The binder covers a mixed surface on a bacterial DUF4303 domain-containing protein, where helices, strands and loops bring together acidic side chains, aromatic rings and exposed hydrophobic groups. It is a 67-residue helical minibinder, and it meets this surface with its first two helices. All structures and binding outcomes here are computed, not measured.

Target sequence: MMFDVEKLTDFAEAEIQRFATTHQDETFYAFCIDAQLLCLNSEEQLEKTLASHQHSPANGRNGEQAQDWRDNPARWAYQGFATFDQDNGFDDELYDDHLDMDEDQRKTSEYARAMDRVLELLAEREAFRFLKTSDDFRAIRVEHDY

Starting binder sequence: MSRKKQIRELMLLAAKSGGSPVMRELRYRLYRLVAKGKVSFEEARAVIRSGDVEELARLVEEREAAA

Folding the sequences together gives this model.
């Protein structure tokens, strides 16, 4: 009963590389692990999203509201472009345990440690090398506060 | 089932279908309504499965206005 970090990393790396082959014209600024979803967003898709949502906030896309769209994978074009599951080493029961923890405990859960290790290994393997990335590109784990 | 687990299940379901920018924003607002208990898991799952952007918009707007 544990996350298979090597399988998860192998799967994520393969899916990122496959994704890159069909998205060569976009510049990506973030990757994240969100629950069991692998997520990416590009500057081009962010602009498309902002443009399509007739923004009523006084500050438009330069303000605090544009940053909210930039940093929220639920609003990204490529949320869940690939998904972890039992076949690639994801443990649903351990993730359910994570969701039952309080905020401080979740920072060091089995899930959090495993996903942070996956992110570390992806960086070591240079898994994002075939994506065109921005200077501030980051790969992070996210927790939603809905 | 906890609301956090319900929202995770809805996100997994939605990821399979993709969607336009409008659809994605409506889904995000839907997740917030589920978190607040203003939309049930069953209602949310049904509207995500249908993929009907007009139905989703109507549900979201009605339940946001009712609060």
């Amino acid at each position: 009963m544990m996350f298979d970090v090597e399988k998860l990393t192998d799967f994520a790396e393969a899916e990122i590389q496959r994704f890159a082959t069909t998205h060569q014209d976009e510049t990506f600024y973030a990757f994240c692990i969100d629950a069991q979803l692998l997520c990416l967003n590009s500057e081009e898709q962010l602009e498309k999203t902002l443009a399509s949502h007739q923004h009523s906030p006084a500050n438009g896309r330069n303000g605090e509201q544009a940053q909210d769209w930039r940093d929220n994978p639920a609003r990204w074009a490529y949320q869940g472009f690939a998904t972890f599951d039992q076949d690639n080493g994801f443990d649903d029961e351990l993730y359910d345990d994570h969701l039952d923890m309080d905020e401080d405990q979740r920072k060091t859960s089995e899930y959090a440690r495993a996903m942070d290790r996956v992110l570390e290994l992806l960086a070591e393997r240079e898994a994002f090398r075939f994506l065109k990335t921005s200077d501030d590109f980051r790969a992070i784990r996210v927790e939603h506060d809905y | 089932m906890s609301r956090k687990k319900q929202i995770r299940e809805l996100m997994l379901l939605a990821a399979k279908s993709g969607g336009s920018p409008v659809m994605r924003e409506l889904r995000y607002r839907l997740y917030r309504l589920v978190a607040k208990g203003k939309v049930s898991f069953e209602e949310a799952r049904a509207v995500i499965r249908s993929g009907d952007v007009e139905e989703l918009a109507r549900l979201v707007e009605e339940r946001e206005a009712a609060a």

At the outset, the binder's first helix lies against the target's Gln36, Leu37, Asp96 and Leu99, while its second reaches His53, Trp69 and Arg75. Both touch the target's Tyr146. Every substitution below is in the binder, and each design is built from and compared with the running best, initially the starting sequence.

What does Met11Arg + Tyr28Ile do?

Prediction: Predicted affinity rises. Binder Met11 packs against the target's Leu37 and Tyr146. Arginine keeps that packing while adding a salt bridge to Asp34 and hydrogen bonds to Gln79 and His144. Binder Ile28 still touches the target's Ala74 and Arg75, but gives up the tyrosine's hydrogen bond to Asn72. The arginine looks the likelier source of the gain, though neither change is tested alone. This design becomes the running best.

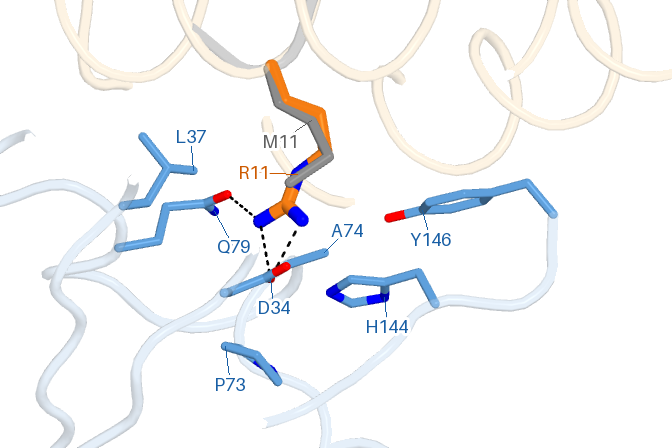
Met11Arg, with the old side chain in gray, the new one in orange and target residues, including Asp34, Leu37, Gln79 and His144, in blue. Dashes in these pictures mark polar contacts in a single prediction; the description keeps to bonds found in a majority of the models.

How does Glu25Ser + Arg32Leu fare?

Prediction: Predicted binding is about the same. Binder Ser25 trades the glutamate's salt bridge with the target's Arg75 for hydrogen bonds to His53 and Arg75. Binder Leu32 removes a positive charge near that same arginine and packs on the target's Tyr146. Lost attraction and relieved repulsion may cancel, and the running best stays as it is.

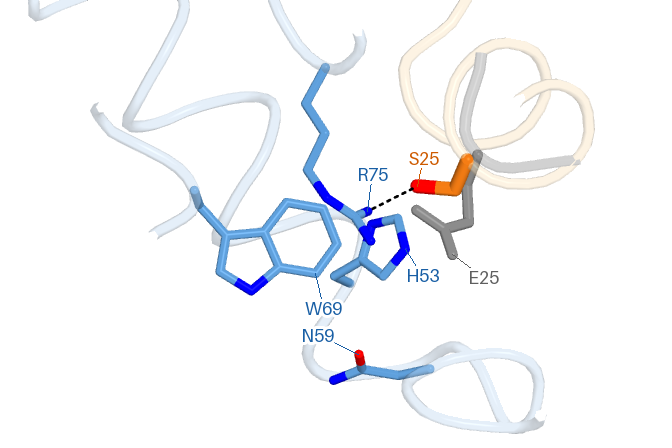
Glu25Ser beside the target's His53, Trp69 and Arg75.

What happens with Lys4Ile + Lys5Arg?

Prediction: There is a large predicted loss, and the binder cannot be placed with confidence. In the running best, Lys4 rests on the target's Leu99, and Lys5 lies against Asp96 and pairs with Asp100. Branched isoleucine may be a poor stand-in for flexible lysine, but without a reliable structure the cause remains open.

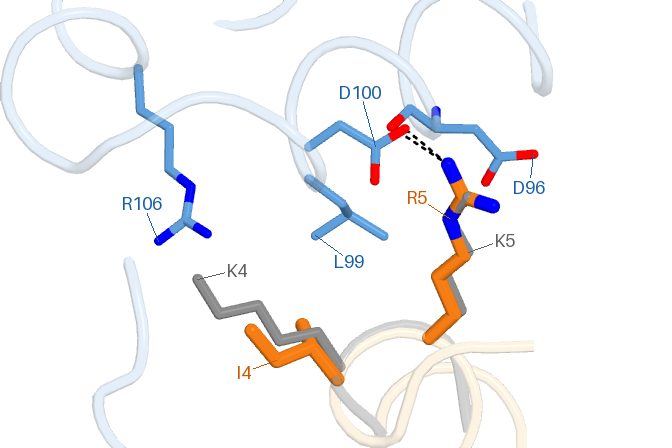
Lys4Ile and Lys5Arg near the target's Asp96, Leu99, Asp100 and Arg106.

What about Leu12Met + Arg24Ile?

Prediction: Predicted binding is weaker. Binder Met12 extends the leucine's packing from the target's Gln36 to Leu37 and Thr83. On the second helix, Arg24 hydrogen-bonds to the target's Thr49 and the backbone of Arg75 and Trp76, whereas isoleucine merely leans on Arg75. Binder Arg11 also loses its bond to the target's His144. The extra packing may not make up for these polar losses.

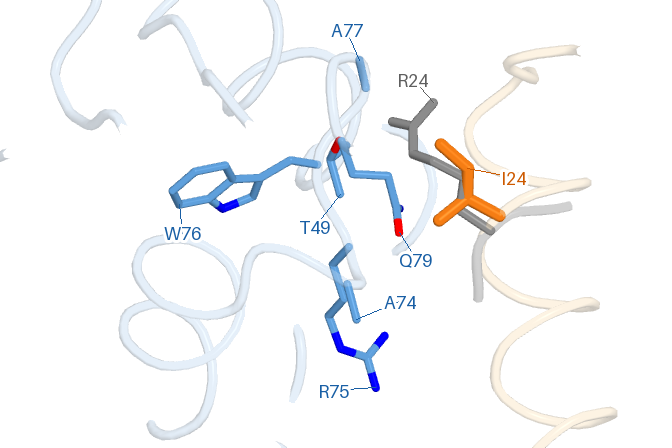
Arg24Ile among the target's Thr49, Arg75, Trp76 and Ala77.

Where does Lys4Asn + Ile7Leu + Leu12Phe lead?

Prediction: Predicted affinity falls sharply. Locally, little looks amiss: binder Asn4 hydrogen-bonds to the backbone of the target's Leu99, Leu7 keeps the contact with Tyr146, and Phe12 spreads over Gln36, Leu37 and Thr83. However, binder Arg11 loses the target's Leu37 and Gln79 while gaining a bond to Tyr146. The bulky phenylalanine may be disturbing its neighbour, though the contacts do not fully explain so large a drop.

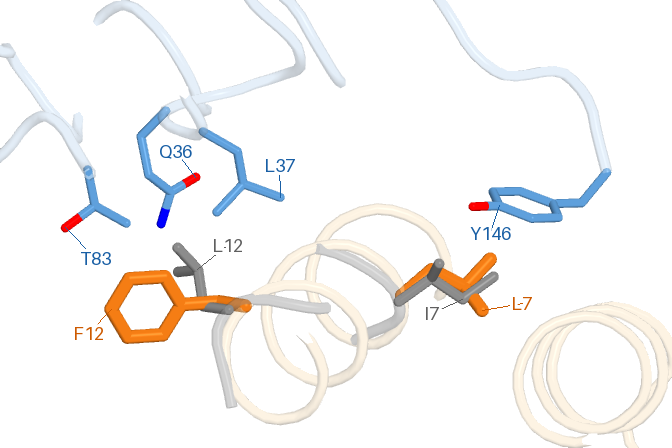
Leu12Phe and Ile7Leu with the target's Gln36, Leu37, Thr83 and Tyr146.

What is the effect of Arg8Trp + Arg24Thr + Glu25Gln?

Prediction: These substitutions are predicted to impair binding severely, leaving no trustworthy model of the complex. They remove the charges behind binder Arg8's salt bridges to the target's Asp92 and Asp96, and behind Glu25's to Arg75. They also replace the long arginine that reaches the target's Thr49. With both helices altered at once, no single change can be blamed.

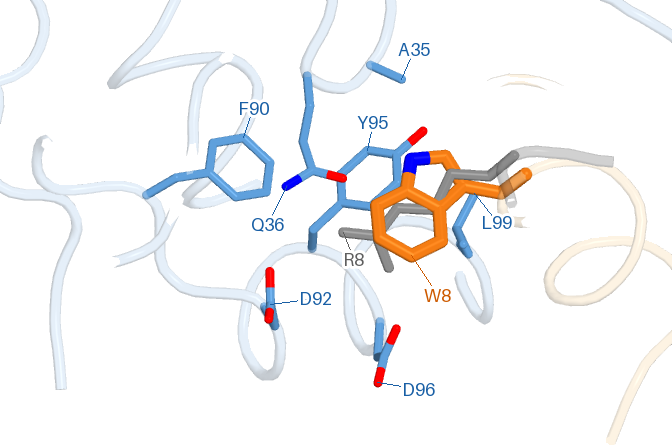
Arg8Trp near the target's Gln36, Asp92, Tyr95 and Asp96.

How does Arg11Trp + Arg24Trp + Ile28Tyr compare?

Prediction: Predicted binding is far weaker. Binder Trp11 packs on the target's Ala35, His144 and Tyr146, but lacks the arginine's salt bridge to Asp34 and bond to Gln79. Binder Trp24 settles against the target's Ala77 and Gln79, abandoning Thr49, while the restored Tyr28 regains its bond to Asn72. Large rings find surface to cover here, but probably cannot replace the arginines' polar contacts.

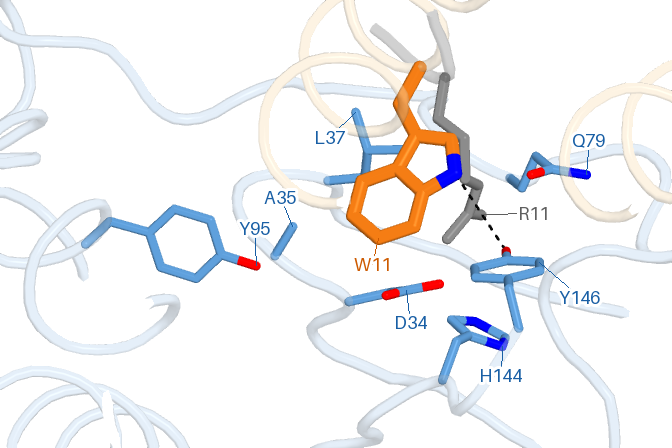
Arg11Trp among the target's Asp34, Ala35, His144 and Tyr146.

What comes of Arg8His + Ile28Tyr?

Prediction: The pair brings a predicted gain. Binder His8 gives up the salt bridges to the target's Asp92 and Asp96, but keeps a hydrogen bond to Gln36 and packs against Ala35 and Gln36. Binder Tyr28 again bonds to the target's Asn72 and touches Tyr146, and Glu25 gains a bond to Trp69. Exposed salt bridges compete with water, so exchanging them for close packing may cost little. Both substitutions enter the running best.

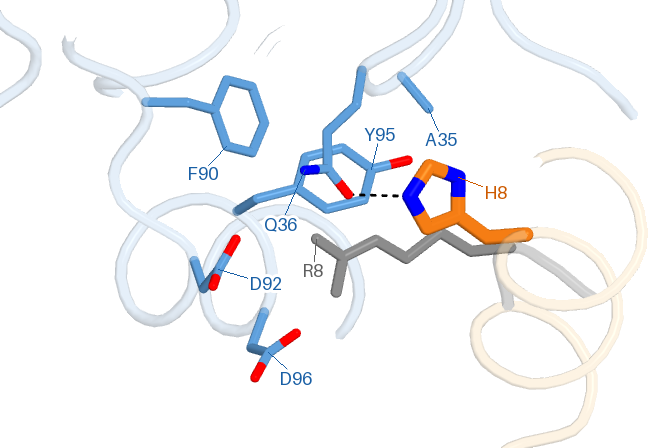
Arg8His beside the target's Ala35, Gln36, Asp92 and Asp96.

What does Ile7Tyr + Ser20Glu + Arg24Ala change?

Prediction: Predicted affinity rises, and the binder shifts on the target. Binder Tyr7 packs on the target's His144, where isoleucine touched Tyr146. Binder Ala24 loses the bond to the target's Thr49 and only grazes the surface, and loop position 20 has no lasting contact before or after.

In the new arrangement, binder His8 leaves the target's Gln36 and nestles among Ala35, Tyr95, Leu99 and Tyr146, hydrogen-bonding to both tyrosines. Binder Lys4 gains a bond to the backbone of the target's Leu99 and packs on Tyr146. A small residue at 24 may permit this reseating, but the credit cannot be divided. All three substitutions are carried forward.

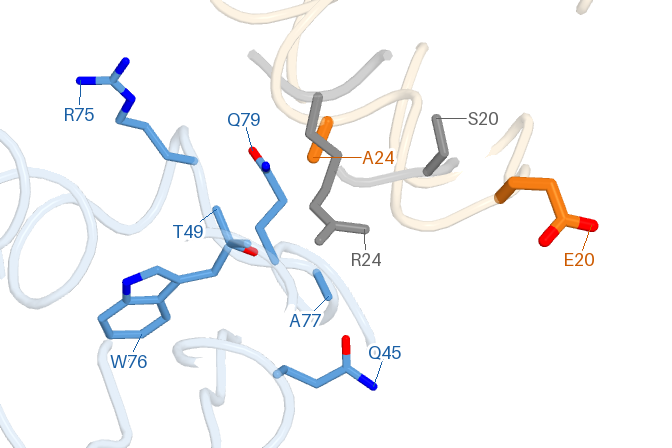
Arg24Ala and Ser20Glu, shown with the target's Gln45, Thr49, Trp76 and Ala77.

What follows from His8Arg + Tyr31Ile?

Prediction: Predicted binding weakens. Binder Arg8 recovers its links to the target's Gln36, Asp92 and Asp96, but forfeits the histidine's hydrogen bonds to Tyr95 and Tyr146 and much of its packing. Binder position 31 has no persistent target contact with either side chain, so suspicion falls mainly on position 8.

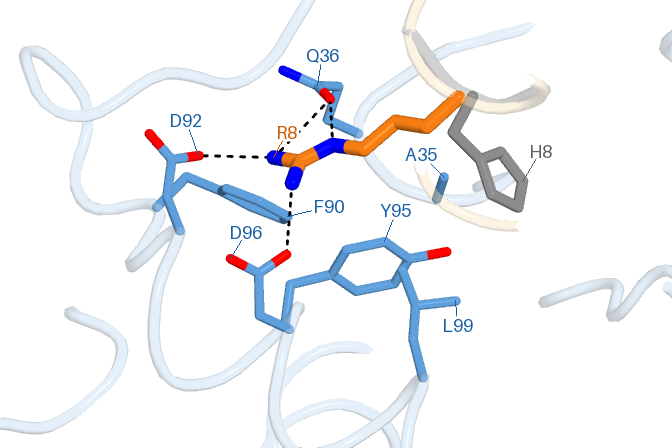
His8Arg with the target's Gln36, Asp92, Tyr95 and Asp96.

How does the binder respond to Lys4Arg + Leu12Arg + Ser17Thr?

Prediction: The result is a steep predicted loss. Binder Arg4 reproduces the lysine's contacts, and position 17 stays clear of the target. The clearest change is at binder position 12, where leucine packs on the target's Gln36 and Thr83 but arginine scarcely makes contact. Binder His8 also loses its packing on the target's Tyr95. A charged side chain may be ill suited to the leucine's largely neutral site.

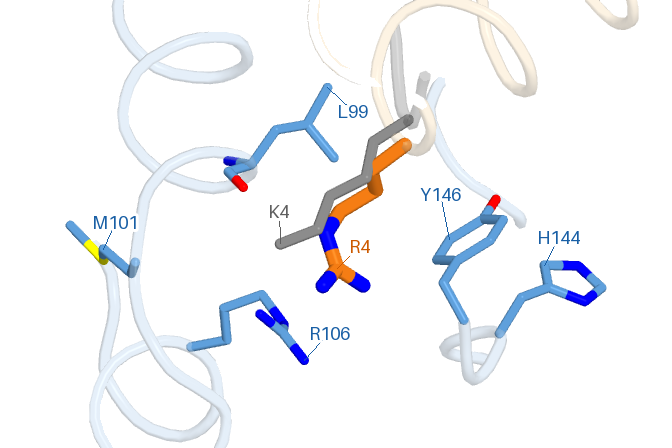
Lys4Arg near the target's Leu99, Arg106 and Tyr146.

What happens with His8Arg + Glu61Tyr?

Prediction: Predicted affinity falls. Binder Arg8 reaches the target's Gln36 and Asp96 but loses the histidine's bonds to Tyr95 and Tyr146, and binder Lys5 loses its own salt bridge to Asp96. Position 61, on the binder's fourth helix, makes no steady contact, which again points toward position 8.

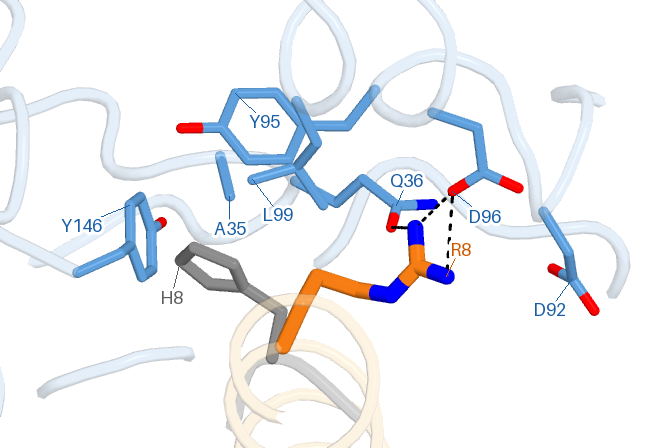
His8Arg among the target's Gln36, Tyr95, Asp96 and Tyr146.

And with Tyr7Ile + His8Arg?

Prediction: Predicted affinity is essentially unchanged. Binder Ile7 returns to the target's Tyr146, and Arg8 pairs with Asp92 and Asp96. Binder Lys4 lets go of the target's Leu99, while Lys5 picks up Leu99 and Asp100. Positions 7 and 8 may be coupled, with isoleucine covering the target tyrosine that histidine leaves behind. The running best keeps Tyr7 and His8.

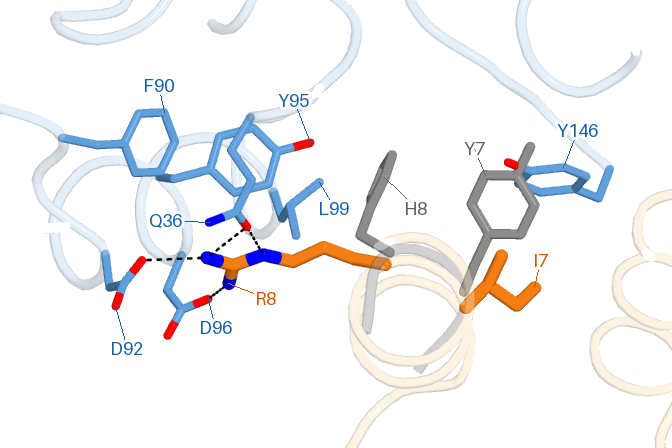
Tyr7Ile and His8Arg beside the target's Asp92, Tyr95, Asp96 and Tyr146.

What is the result of His8Arg + Arg45Glu?

Prediction: This pair is predicted to impair binding. Binder position 45, on the third helix, has no regular contact with the target, and Arg8 once more trades the bonds to the target's Tyr95 and Tyr146 for salt bridges. The repeated pattern suggests that histidine is the better neighbour for binder Tyr7, although His8Arg is never tested alone.

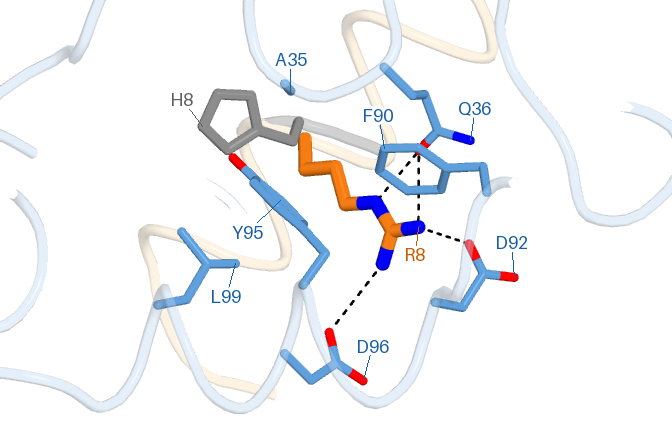
His8Arg near the target's Ala35, Asp92, Tyr95 and Asp96.

What does Lys4Ala + Ala24Leu do?

Prediction: Predicted binding is much weaker. Binder Ala4 still touches the target's Leu99 and Tyr146 and removes a like charge near Arg106, but the hydrogen bond to Leu99's backbone disappears. Binder Leu24 packs on the target's Ala77, while His8 loses Leu99 and Glu25 loses its bond to Trp69. The shorter side chain at 4, the bulkier one at 24, or both may unsettle the fit.

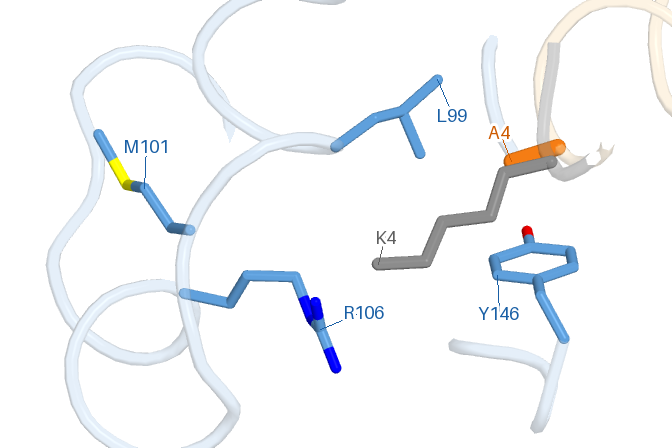
Lys4Ala with the target's Leu99, Met101, Arg106 and Tyr146.

How does Leu12Gln + Glu25Phe fare?

Prediction: Predicted affinity drops steeply, and the binder's position becomes uncertain. Glutamine puts a polar group where binder Leu12 packs on the target's Gln36 and Thr83. Phenylalanine can form neither Glu25's salt bridge to the target's Arg75 nor its hydrogen bond to Trp69. Either change could be responsible.

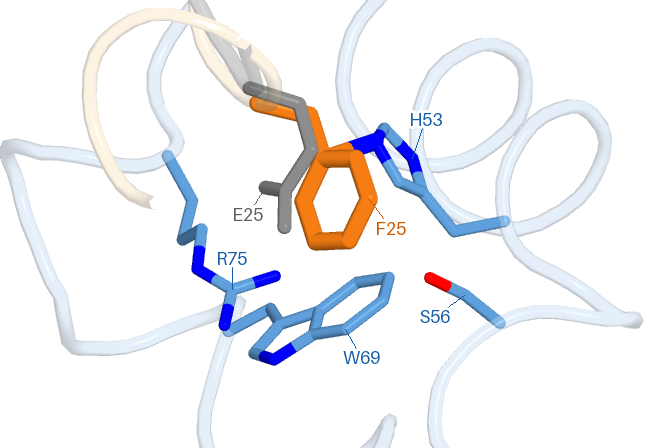
Glu25Phe beside the target's His53, Trp69 and Arg75.

The best design overall carries Ile7Tyr + Arg8His + Met11Arg + Ser20Glu + Arg24Ala, with Tyr28 restored. Its interface is confidently modelled, and its predicted binding is far stronger than the starting binder's.

Final binder sequence: MSRKKQYHELRLLAAKSGGEPVMAELRYRLYRLVAKGKVSFEEARAVIRSGDVEELARLVEEREAAA

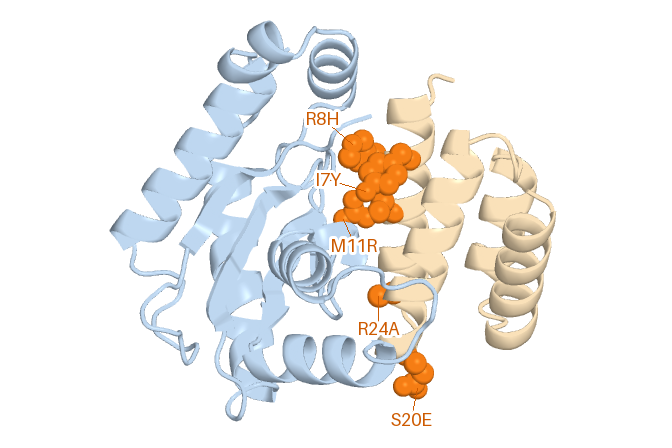
The whole final complex, with the target in pale blue, the binder in pale orange and side chains that differ from the start as orange spheres.

On the binder's first helix, the predictions favor arginine at 11, which packs on the target's Leu37 while reaching Asp34 and Gln79. They favor histidine at 8, between the target's Tyr95 and Tyr146, alongside tyrosine at 7 against His144, although Ile7 with Arg8 does about as well. Lys4 and Lys5 suit the target's Leu99 and Asp96, and Leu12 suits Gln36 and Thr83. Every design replacing Lys4 or Leu12 shows a predicted loss, always in company with other changes.

On the second helix, the predictions favor a hydrogen-bonding residue at 25, such as glutamate facing the target's Trp69 and Arg75, tyrosine at 28 to meet Asn72, and a small alanine at 24. They argue for avoiding large aromatics at 8, 11, 12 and 25, polar residues at 12 and bulky hydrophobic ones at 24, since added packing repeatedly fails to rescue designs that lose well-placed polar contacts.